# Editing a nanobody against a DUF5615 family PIN-like protein

The nanobody covered a patch of helices, neighboring strands and a short loop on the DUF5615 family PIN-like protein from a Flavobacteriales bacterium. This surface mixed hydrophobic side chains with acidic and basic ones. All structures and changes in binding described here were computed, and none was checked by experiment.

Target sequence: MKFLVDVCLSREVAGAVAAAQGNCLHWLAIGPDNARDSEIMAWCTTNDHVLITADQDFGSILKYTGAKGPSVILLRTPDHAPATVVPLVLDVIERFAKELKDGCLIAVDERAARLRRLPIE

Starting nanobody: EVQLVESGGGLVQPGGSLRLSCAASGRTDSITRMAWFRQAPGQEREFVAGIVFKYGITLYADSVRGRFTNSRDNSKNTLYLQMNSLRAEDTAVYYCAAGSPFPREDDEEVLWIPYWGQGTLVTVSS

Backbone model:
């Protein structure tokens, strides 16, 4: 399974996910830092990547459009430092691997992760 | 129910070294990660170093990177913090923490159950 880390999260997050999962890119290795959300989502769909982001707009886009993908791991943690997000992201990937392959949105904060299967609604 | 017991704190001169240990006991098979936090008087508790068990991934606060090494003995459920090149600003109570995921609601939610030790005091002073 392949992962893409959005620009709102550091390259260290992408490096840690790559070390654990084998396949993780950071968006700045692919496109510009000012890419539109729709461009990043289209790239993830075309290239079969799960998106890891702290940008809440991606959740709203999935809900509004009724899209079946890409799968998104959405961080709602108080900060986005690697020490905060990496352990949670890795737990989520391990626990919800099947659902991430099938299409889902997973909202993650410091207390919990919650799964929504795509399409939402 | 998990118990965490820290040890190895003490008084050390600047530039010295100290090794902290955190022994986990109880239902430890559910723990997926452990970390060290510290708290100086009048300060908020801050992250120091962490390890994600399955992948051996270590994470460090910028203030300790290159000086502190986090490691784990898988056979003993013990987390270590090797602290080198100690400075006065490293003076704090050091806490061991562990995280355990708990699935809920037909596998649509997971909670992270935190465990904390009682702390061990590290004083860096001439």
């Amino acid at each position: 399974m392949k992962f893409l880390v959005d620009v709102c999260l550091s390259r260290e997050v992408a490096g840690a996910v790559a070390a654990a999962q084998g396949n993780c890119l950071h968006w700045l290795a692919i496109g510009p830092d000012n890419a539109r959300d729709s461009e990043i989502m289209a790239w993830c769909t075309t290239n079969d990547h799960v998106l890891i982001t702290a940008d809440q707009d991606f959740g709203s886009i999935l809900k509004y459009t009724g899209a079946k993908g890409p799968s998104v791991i959405l961080l709602r943690t108080p900060d986005h430092a690697p020490a905060t997000v990496v352990p949670l992201v890795l737990d989520v990937i391990e626990r919800f691997a099947k659902e991430l392959k099938d299409g889902c949105l997973i909202a993650v904060d410091e207390r919990a992760a919650r799964l929504r299967r795509l399409p939402i609604e | 129910e998990v118990q965490l017991v820290e040890s190895g704190g003490g008084l050390v001169q600047p530039g010295g070294s100290l090794r902290l240990s955190c022994a986990a006991s109880g239902r430890t098979d559910s723990i997926t990660r452990m970390a060290w936090f510290r708290q100086a008087p009048g300060q908020e508790r801050e992250f120091v170093a962490g390890i994600v068990f399955k992948y051996g991934i270590t994470l460090y606060a910028d203030s300790v990177r290159g000086r502190f090494t986090n490691s784990r003995d898988n056979s003993k459920n013990t987390l270590y913090l090797q602290m080198n090149s100690l400075r006065a600003e490293d003076t704090a109570v050091y806490y061991c923490a562990a995280g355990s995921p708990f699935p809920r609601e037909d596998d649509e939610e997971v909670l992270w159950i935190p465990y904390w030790g009682q702390g061990t005091l590290v004083t860096v002073s001439s």

The binder's CDR1 and CDR2 loops lay against the helices, while CDR3 reached between the helix bearing target D91 and the strands. Each variant was made from, and compared with, the best design so far, called the parent.

## V52M and W112M

Binder V52 in CDR2 rested on target P87 and L90. W112 in CDR3 nestled among target residues including L88, V92 and V108, and hydrogen-bonded to D91. With methionine at both positions, the modelled interface deteriorated sharply. Most of their packing survived, but binder positions 112 and 32 both lost hydrogen bonds to target D91. Neither edit could be blamed separately.

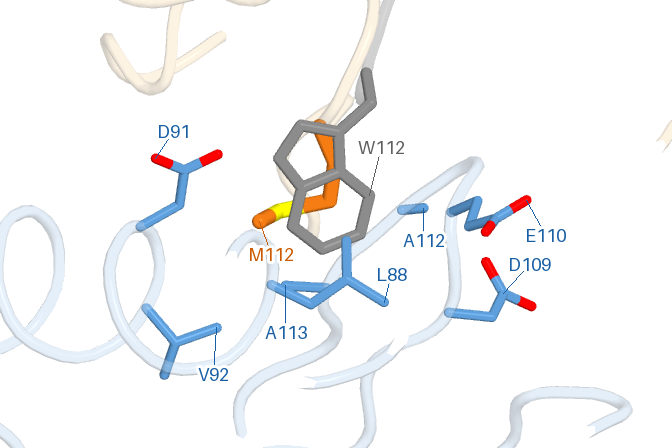
W112M among target L88, D91 and V92, with the old side chain gray, the new one orange and target residues blue. Only one of the repeated predictions is pictured each time, with dashes for its possible hydrogen bonds; some don't hold up in repeat predictions, and the text doesn't count them.

## V52S

Serine alone replaced binder V52, against target P87 and L90. The calculation strongly disfavored it and gave no reliable pose. A small hydroxyl group probably suited these nonpolar neighbors poorly.

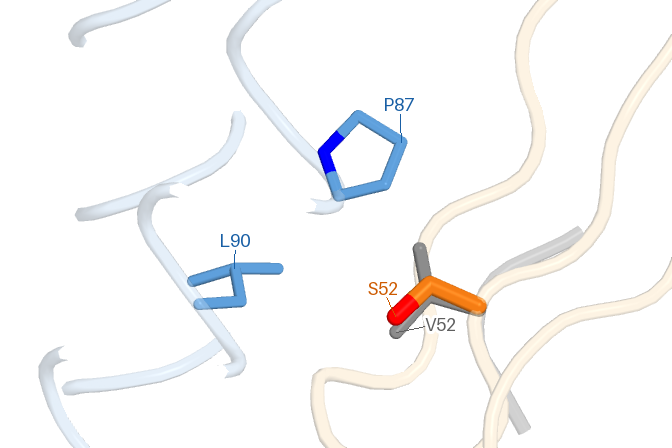
V52S laid onto the parent's pose, beside target P87 and L90.

## T32H

Binder T32 in CDR1, hydrogen-bonded to target D91, became histidine. The modelled interface deteriorated greatly. The binder's placement was uncertain, but a bulky ring may have been unable to reproduce threonine's short-range bond.

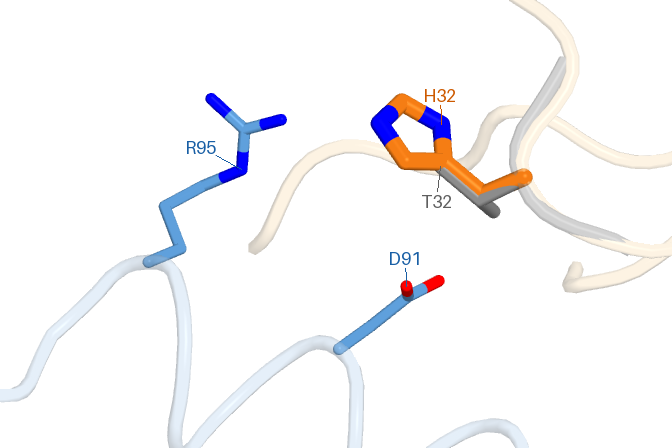
T32H laid onto the parent's pose, near target D91 and R95.

## P103K and L111V

In CDR3, P103 lay against target R95, and L111 grazed target R111 and A112. Changing them to lysine and valine left the modelled interface essentially unchanged, and the parent was retained. Both new residues only brushed the same partners, suggesting some tolerance at these positions.

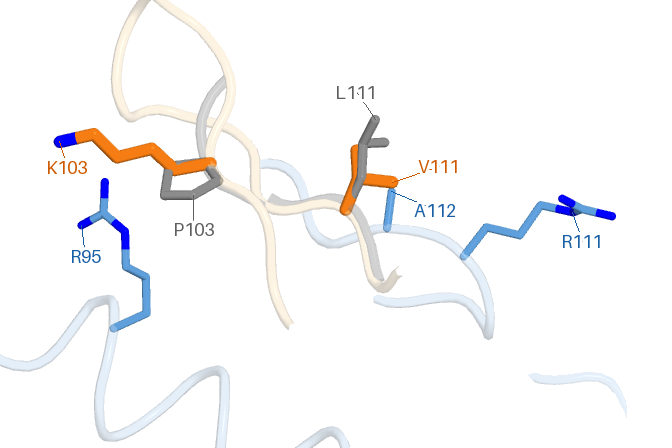
P103K and L111V with target R95, R111 and A112.

## K54R, P103Q, E108F and E109S

Binder K54 formed a salt bridge with target E94. In CDR3, P103 touched target R95, E108 shared a backbone hydrogen bond with target L115, and E109 skimmed the same strand. The four edits were disfavored by the calculation. Binder R54 kept the bridge and S109 remained marginal, while Q103 lost contact. F108 leaned on target L115 and R117 without the backbone bond, so the new packing may not have repaid the losses.

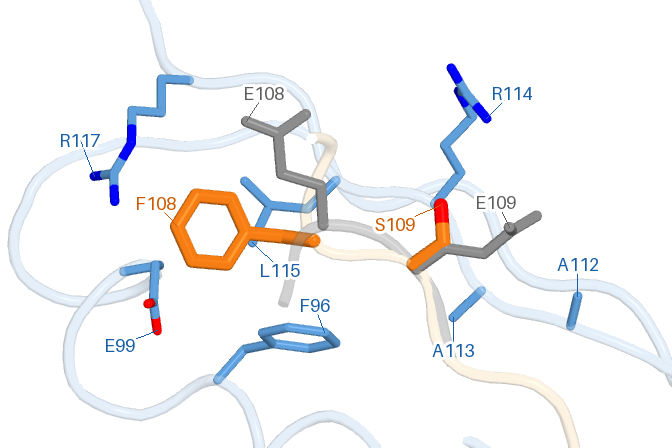
E108F and E109S near target R114, L115 and R117.

## E108L and W112R

Leucine replaced binder E108, bonded to target L115, and arginine replaced binder W112, among target L88, V92 and V108. The pair was heavily disfavored, with no dependable pose. Burying a charge at position 112 was a plausible cause, though not an isolated one.

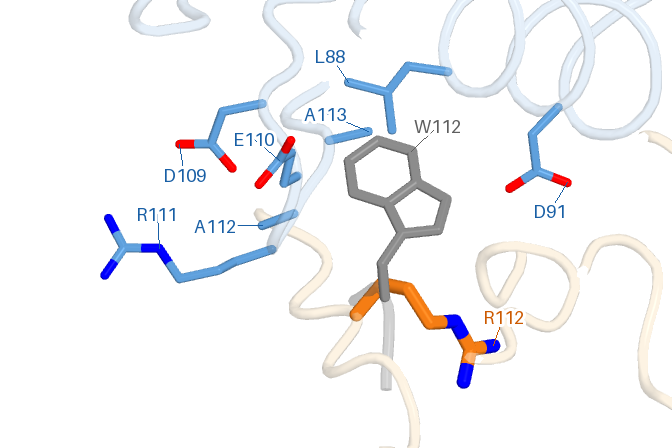
W112R with target L88, D91 and R111.

## V110L

Binder V110 in CDR3, which touched target R95, F96 and A113, was lengthened to leucine. The modelled interface improved, and this variant became the parent. L110 kept the backbone hydrogen bond to target A113 and now packed against D91 as well as R95 and F96. The extra carbon probably filled the space beside the helix better.

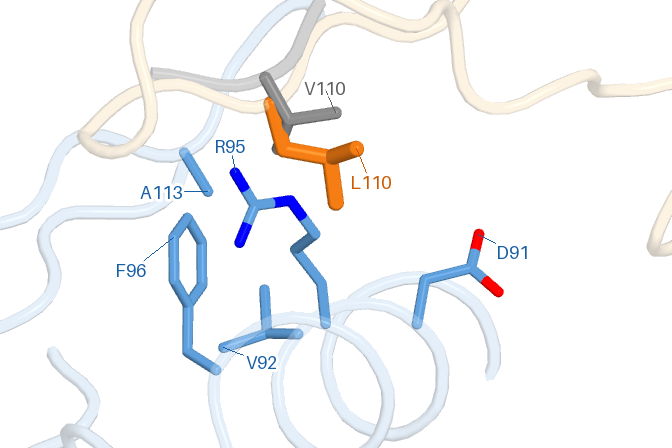
V110L among target D91, R95, F96 and A113.

## T32I and Y55W

Binder T32 hydrogen-bonded to target D91, and Y55 in CDR2 to target Q21. With isoleucine and tryptophan in their places, the modelled interface deteriorated badly. Both bonds vanished, although W55 contacted target A20, L90 and E94. Losing either hydroxyl, or both, may have been responsible.

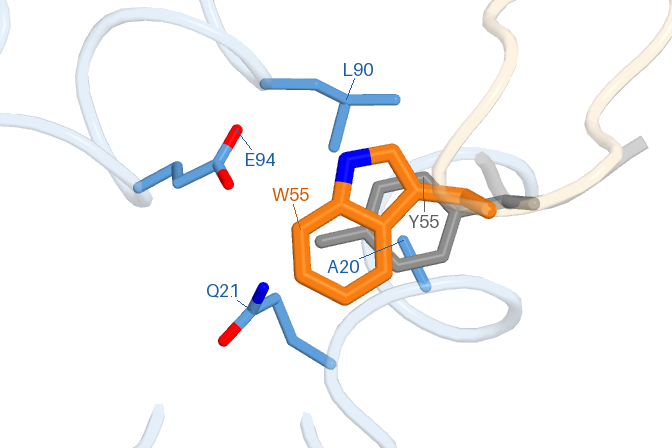
Y55W with target A20, Q21, L90 and E94.

## R33E, L59R, E108W and W112Y

Binder R33 in CDR1 paired with target D91, and L59 in CDR2 covered target P82, A83, V86 and P87. Binder E108 held target L115, while W112 occupied its pocket. The calculation strongly disfavored the combination and could not place it reliably. An acid facing an acid, and a charge on nonpolar surface, were both possible causes.

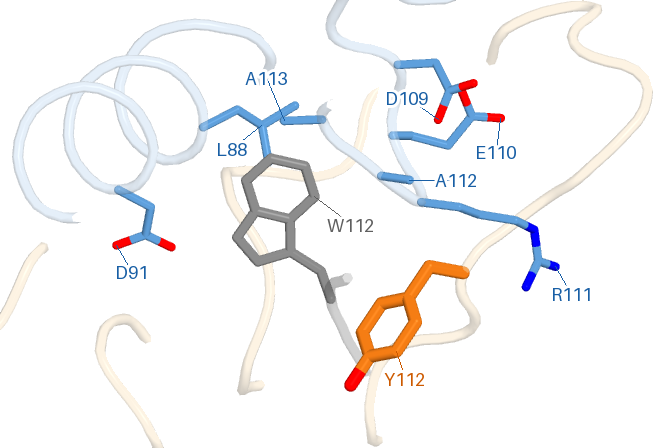
W112Y laid onto the parent's pose, near target L88, D91 and R111.

## G99L

Binder G99 in CDR3, which had no lasting target contact, became leucine. The edit was disfavored by the calculation. Leucine made no stable contact either, so the contacts did not explain the result.

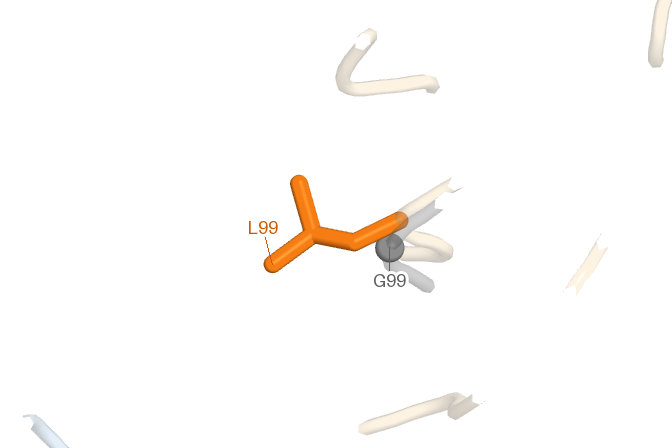
G99L, with no target residue close enough to draw.

## P101A and W112F

Alanine replaced binder P101, which touched target D91 from CDR3, and phenylalanine replaced binder W112, hydrogen-bonded to the same acid. The calculation favored the pair, and both edits were carried forward. A101 kept its contact. F112 lost that hydrogen bond but retained most packing and the backbone bond to target R111, and also reached target E110. The indole's bond was evidently dispensable here, though either edit could have supplied the gain.

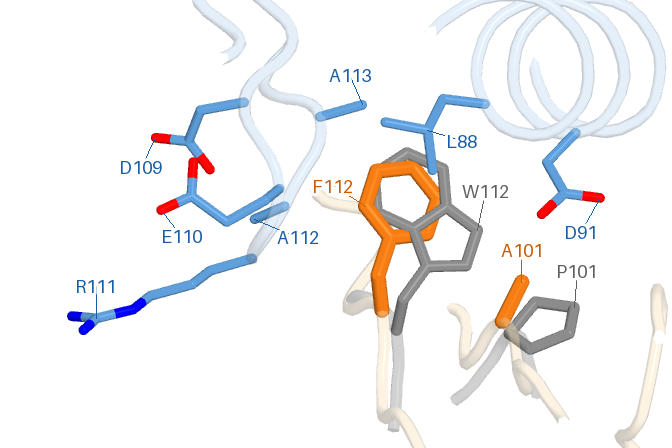
W112F and P101A with target L88, D91, E110 and R111.

## L110D and L111I

Binder L110, against target D91, R95 and F96, became aspartate, and its lightly engaged neighbor L111 became isoleucine. The modelled interface deteriorated severely, leaving no trustworthy pose. Aspartate seemed the likelier cause, since it would put a charge between an acid and an aromatic ring.

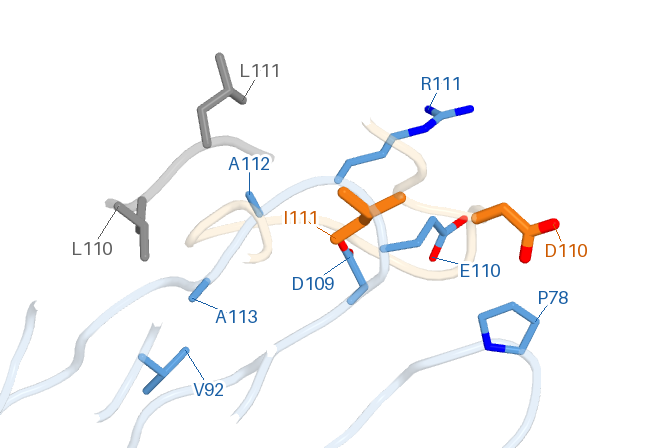
L110D and L111I laid onto the parent's pose, with target V92, R111 and A113.

## D29S, R33T, S100E and E105D

Of these binder residues in CDR1 and CDR3, only R33 steadily engaged the target, at P87 and D91. The set was strongly disfavored by the calculation. No clear pose emerged, so the lost salt bridge could not be separated from possible changes in loop shape or charge.

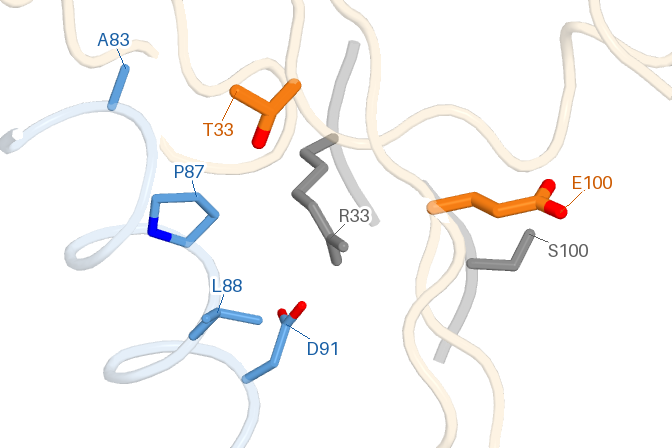
R33T and S100E with target P87, L88 and D91.

## I57N, L59S, D107E and E108V

In CDR2, I57 covered target A19 and A20, and L59 covered target P82 and V86. In CDR3, D107 formed a salt bridge with target R95, and E108 bonded to target L115. These edits made the modelled interface deteriorate greatly. The pose was unresolved, but turning two hydrophobic contacts polar may have contributed.

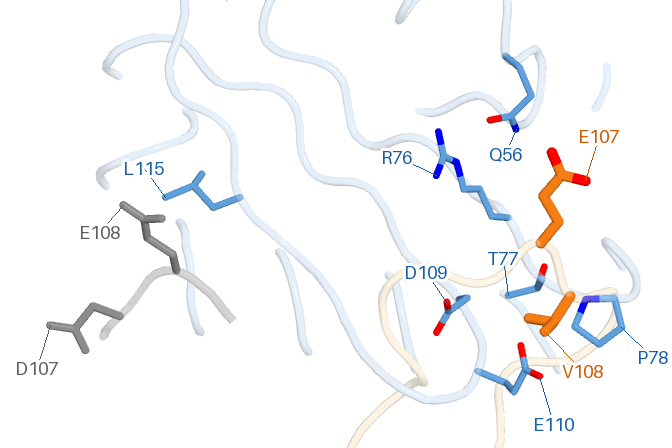
E108V and D107E laid onto the parent's pose, with target R76, P78 and L115.

## P103G and L110F

Glycine replaced binder P103, on target R95, and phenylalanine replaced binder L110, beside target D91, R95 and F96. The calculation disfavored this by a wide margin. G103 lost contact, whereas F110 kept leucine's partners. A looser loop or an oversized ring could have been responsible.

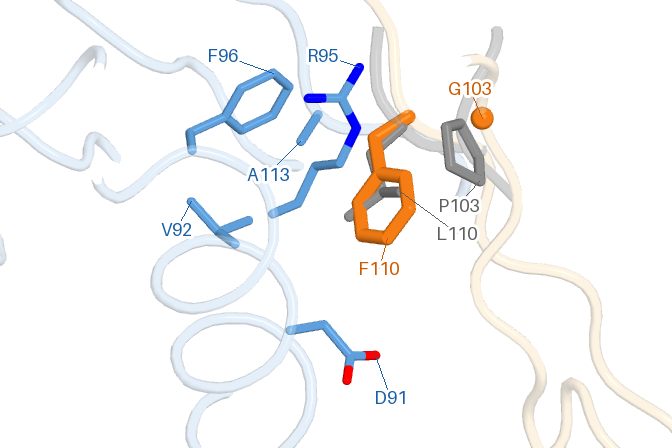
L110F and P103G with target D91, R95 and F96.

## R33E

Binder R33, resting on target P87 and salt-bridged to D91, had its charge reversed. A large deterioration of the modelled interface followed. E33 still touched target P87 but brought its carboxylate close to D91, making repulsion the likely reason.

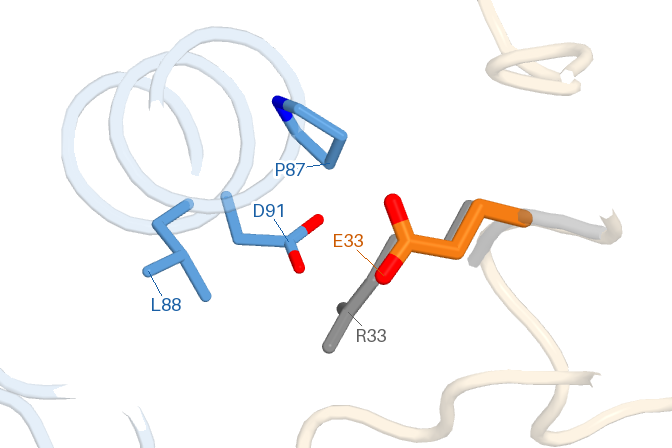
R33E beside target P87, L88 and D91.

## E109Y

Tyrosine replaced binder E109, which in this parent formed a salt bridge with target R114. The edit was strongly disfavored by the calculation. Y109 merely grazed target R95, F96 and A113, and binder D107 lost its hydrogen bond to target R95. The charge pair may have helped position this stretch of CDR3.

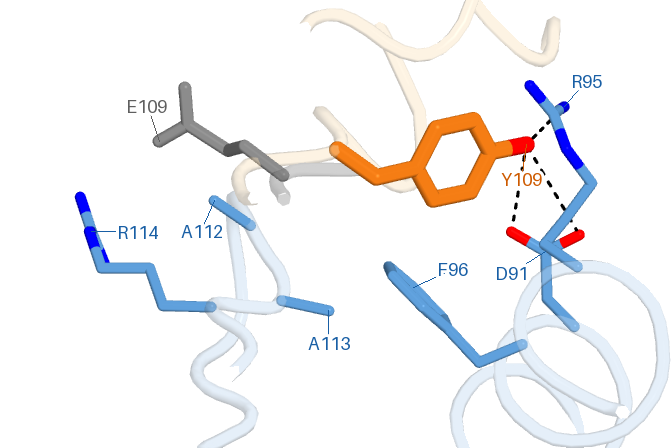
E109Y with target R95, F96, A113 and R114.

## R33T, G99L, D107E and L111V

Binder R33 and D107 formed salt bridges with target D91 and R95, respectively, while binder G99 and L111 made little or no contact. With all four edited, the modelled interface improved, and the variant became the parent. Both bridges disappeared, but T33 stayed on target P87 and E107 kept a backbone hydrogen bond to target R95. L99 brushed target P87, L88 and D91, and V111 remained peripheral.

G99L had been disfavored alone, and R33T in other company, so context apparently mattered. Perhaps the smaller threonine made room for leucine, but no single edit could be credited.

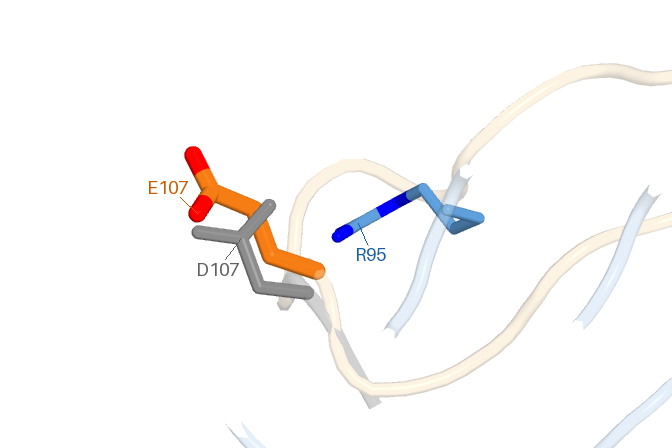
D107E beside target R95.

## The resulting design

The best design carried R33T, G99L, P101A, D107E, V110L, L111V and W112F. The calculation favored it far above the start and modelled its interface with confidence.

Final nanobody: EVQLVESGGGLVQPGGSLRLSCAASGRTDSITTMAWFRQAPGQEREFVAGIVFKYGITLYADSVRGRFTNSRDNSKNTLYLQMNSLRAEDTAVYYCAALSAFPREDEEELVFIPYWGQGTLVTVSS

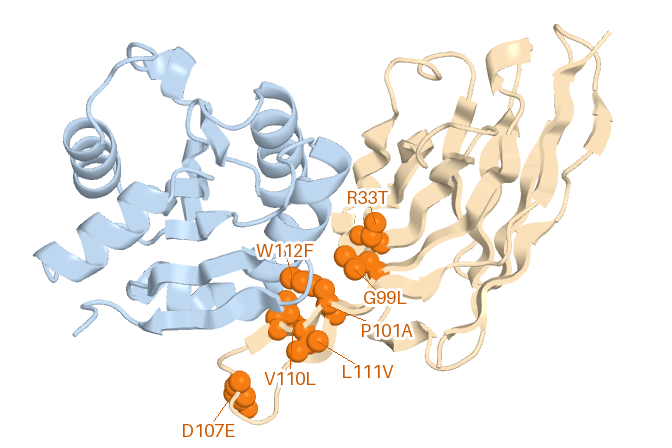
The final complex, with the target pale blue, the binder pale orange and side chains that differ from the start as orange spheres.

## What this target wants from a binder

The predictions favored a CDR3 held by backbone hydrogen bonds to target R111, A113 and L115, with hydrophobic side chains at binder positions 110 and 112. Leucine did best at 110, and phenylalanine at 112 was favored together with alanine at 101. Glutamate suited binder position 109, opposite target R114.

Along the helices, the favored designs kept nonpolar binder residues at 52, 57 and 59, the hydroxyls of T32 and Y55, and salt bridges from K54 and R65 to target E94 and E12. Binder position 33 accepted arginine or, in suitable company, threonine.

The predictions argued most directly against an acid at binder position 33, histidine at 32, serine at 52 and tyrosine at 109. Charges at 110 or 112 also appeared only in strongly disfavored variants, though always alongside other edits.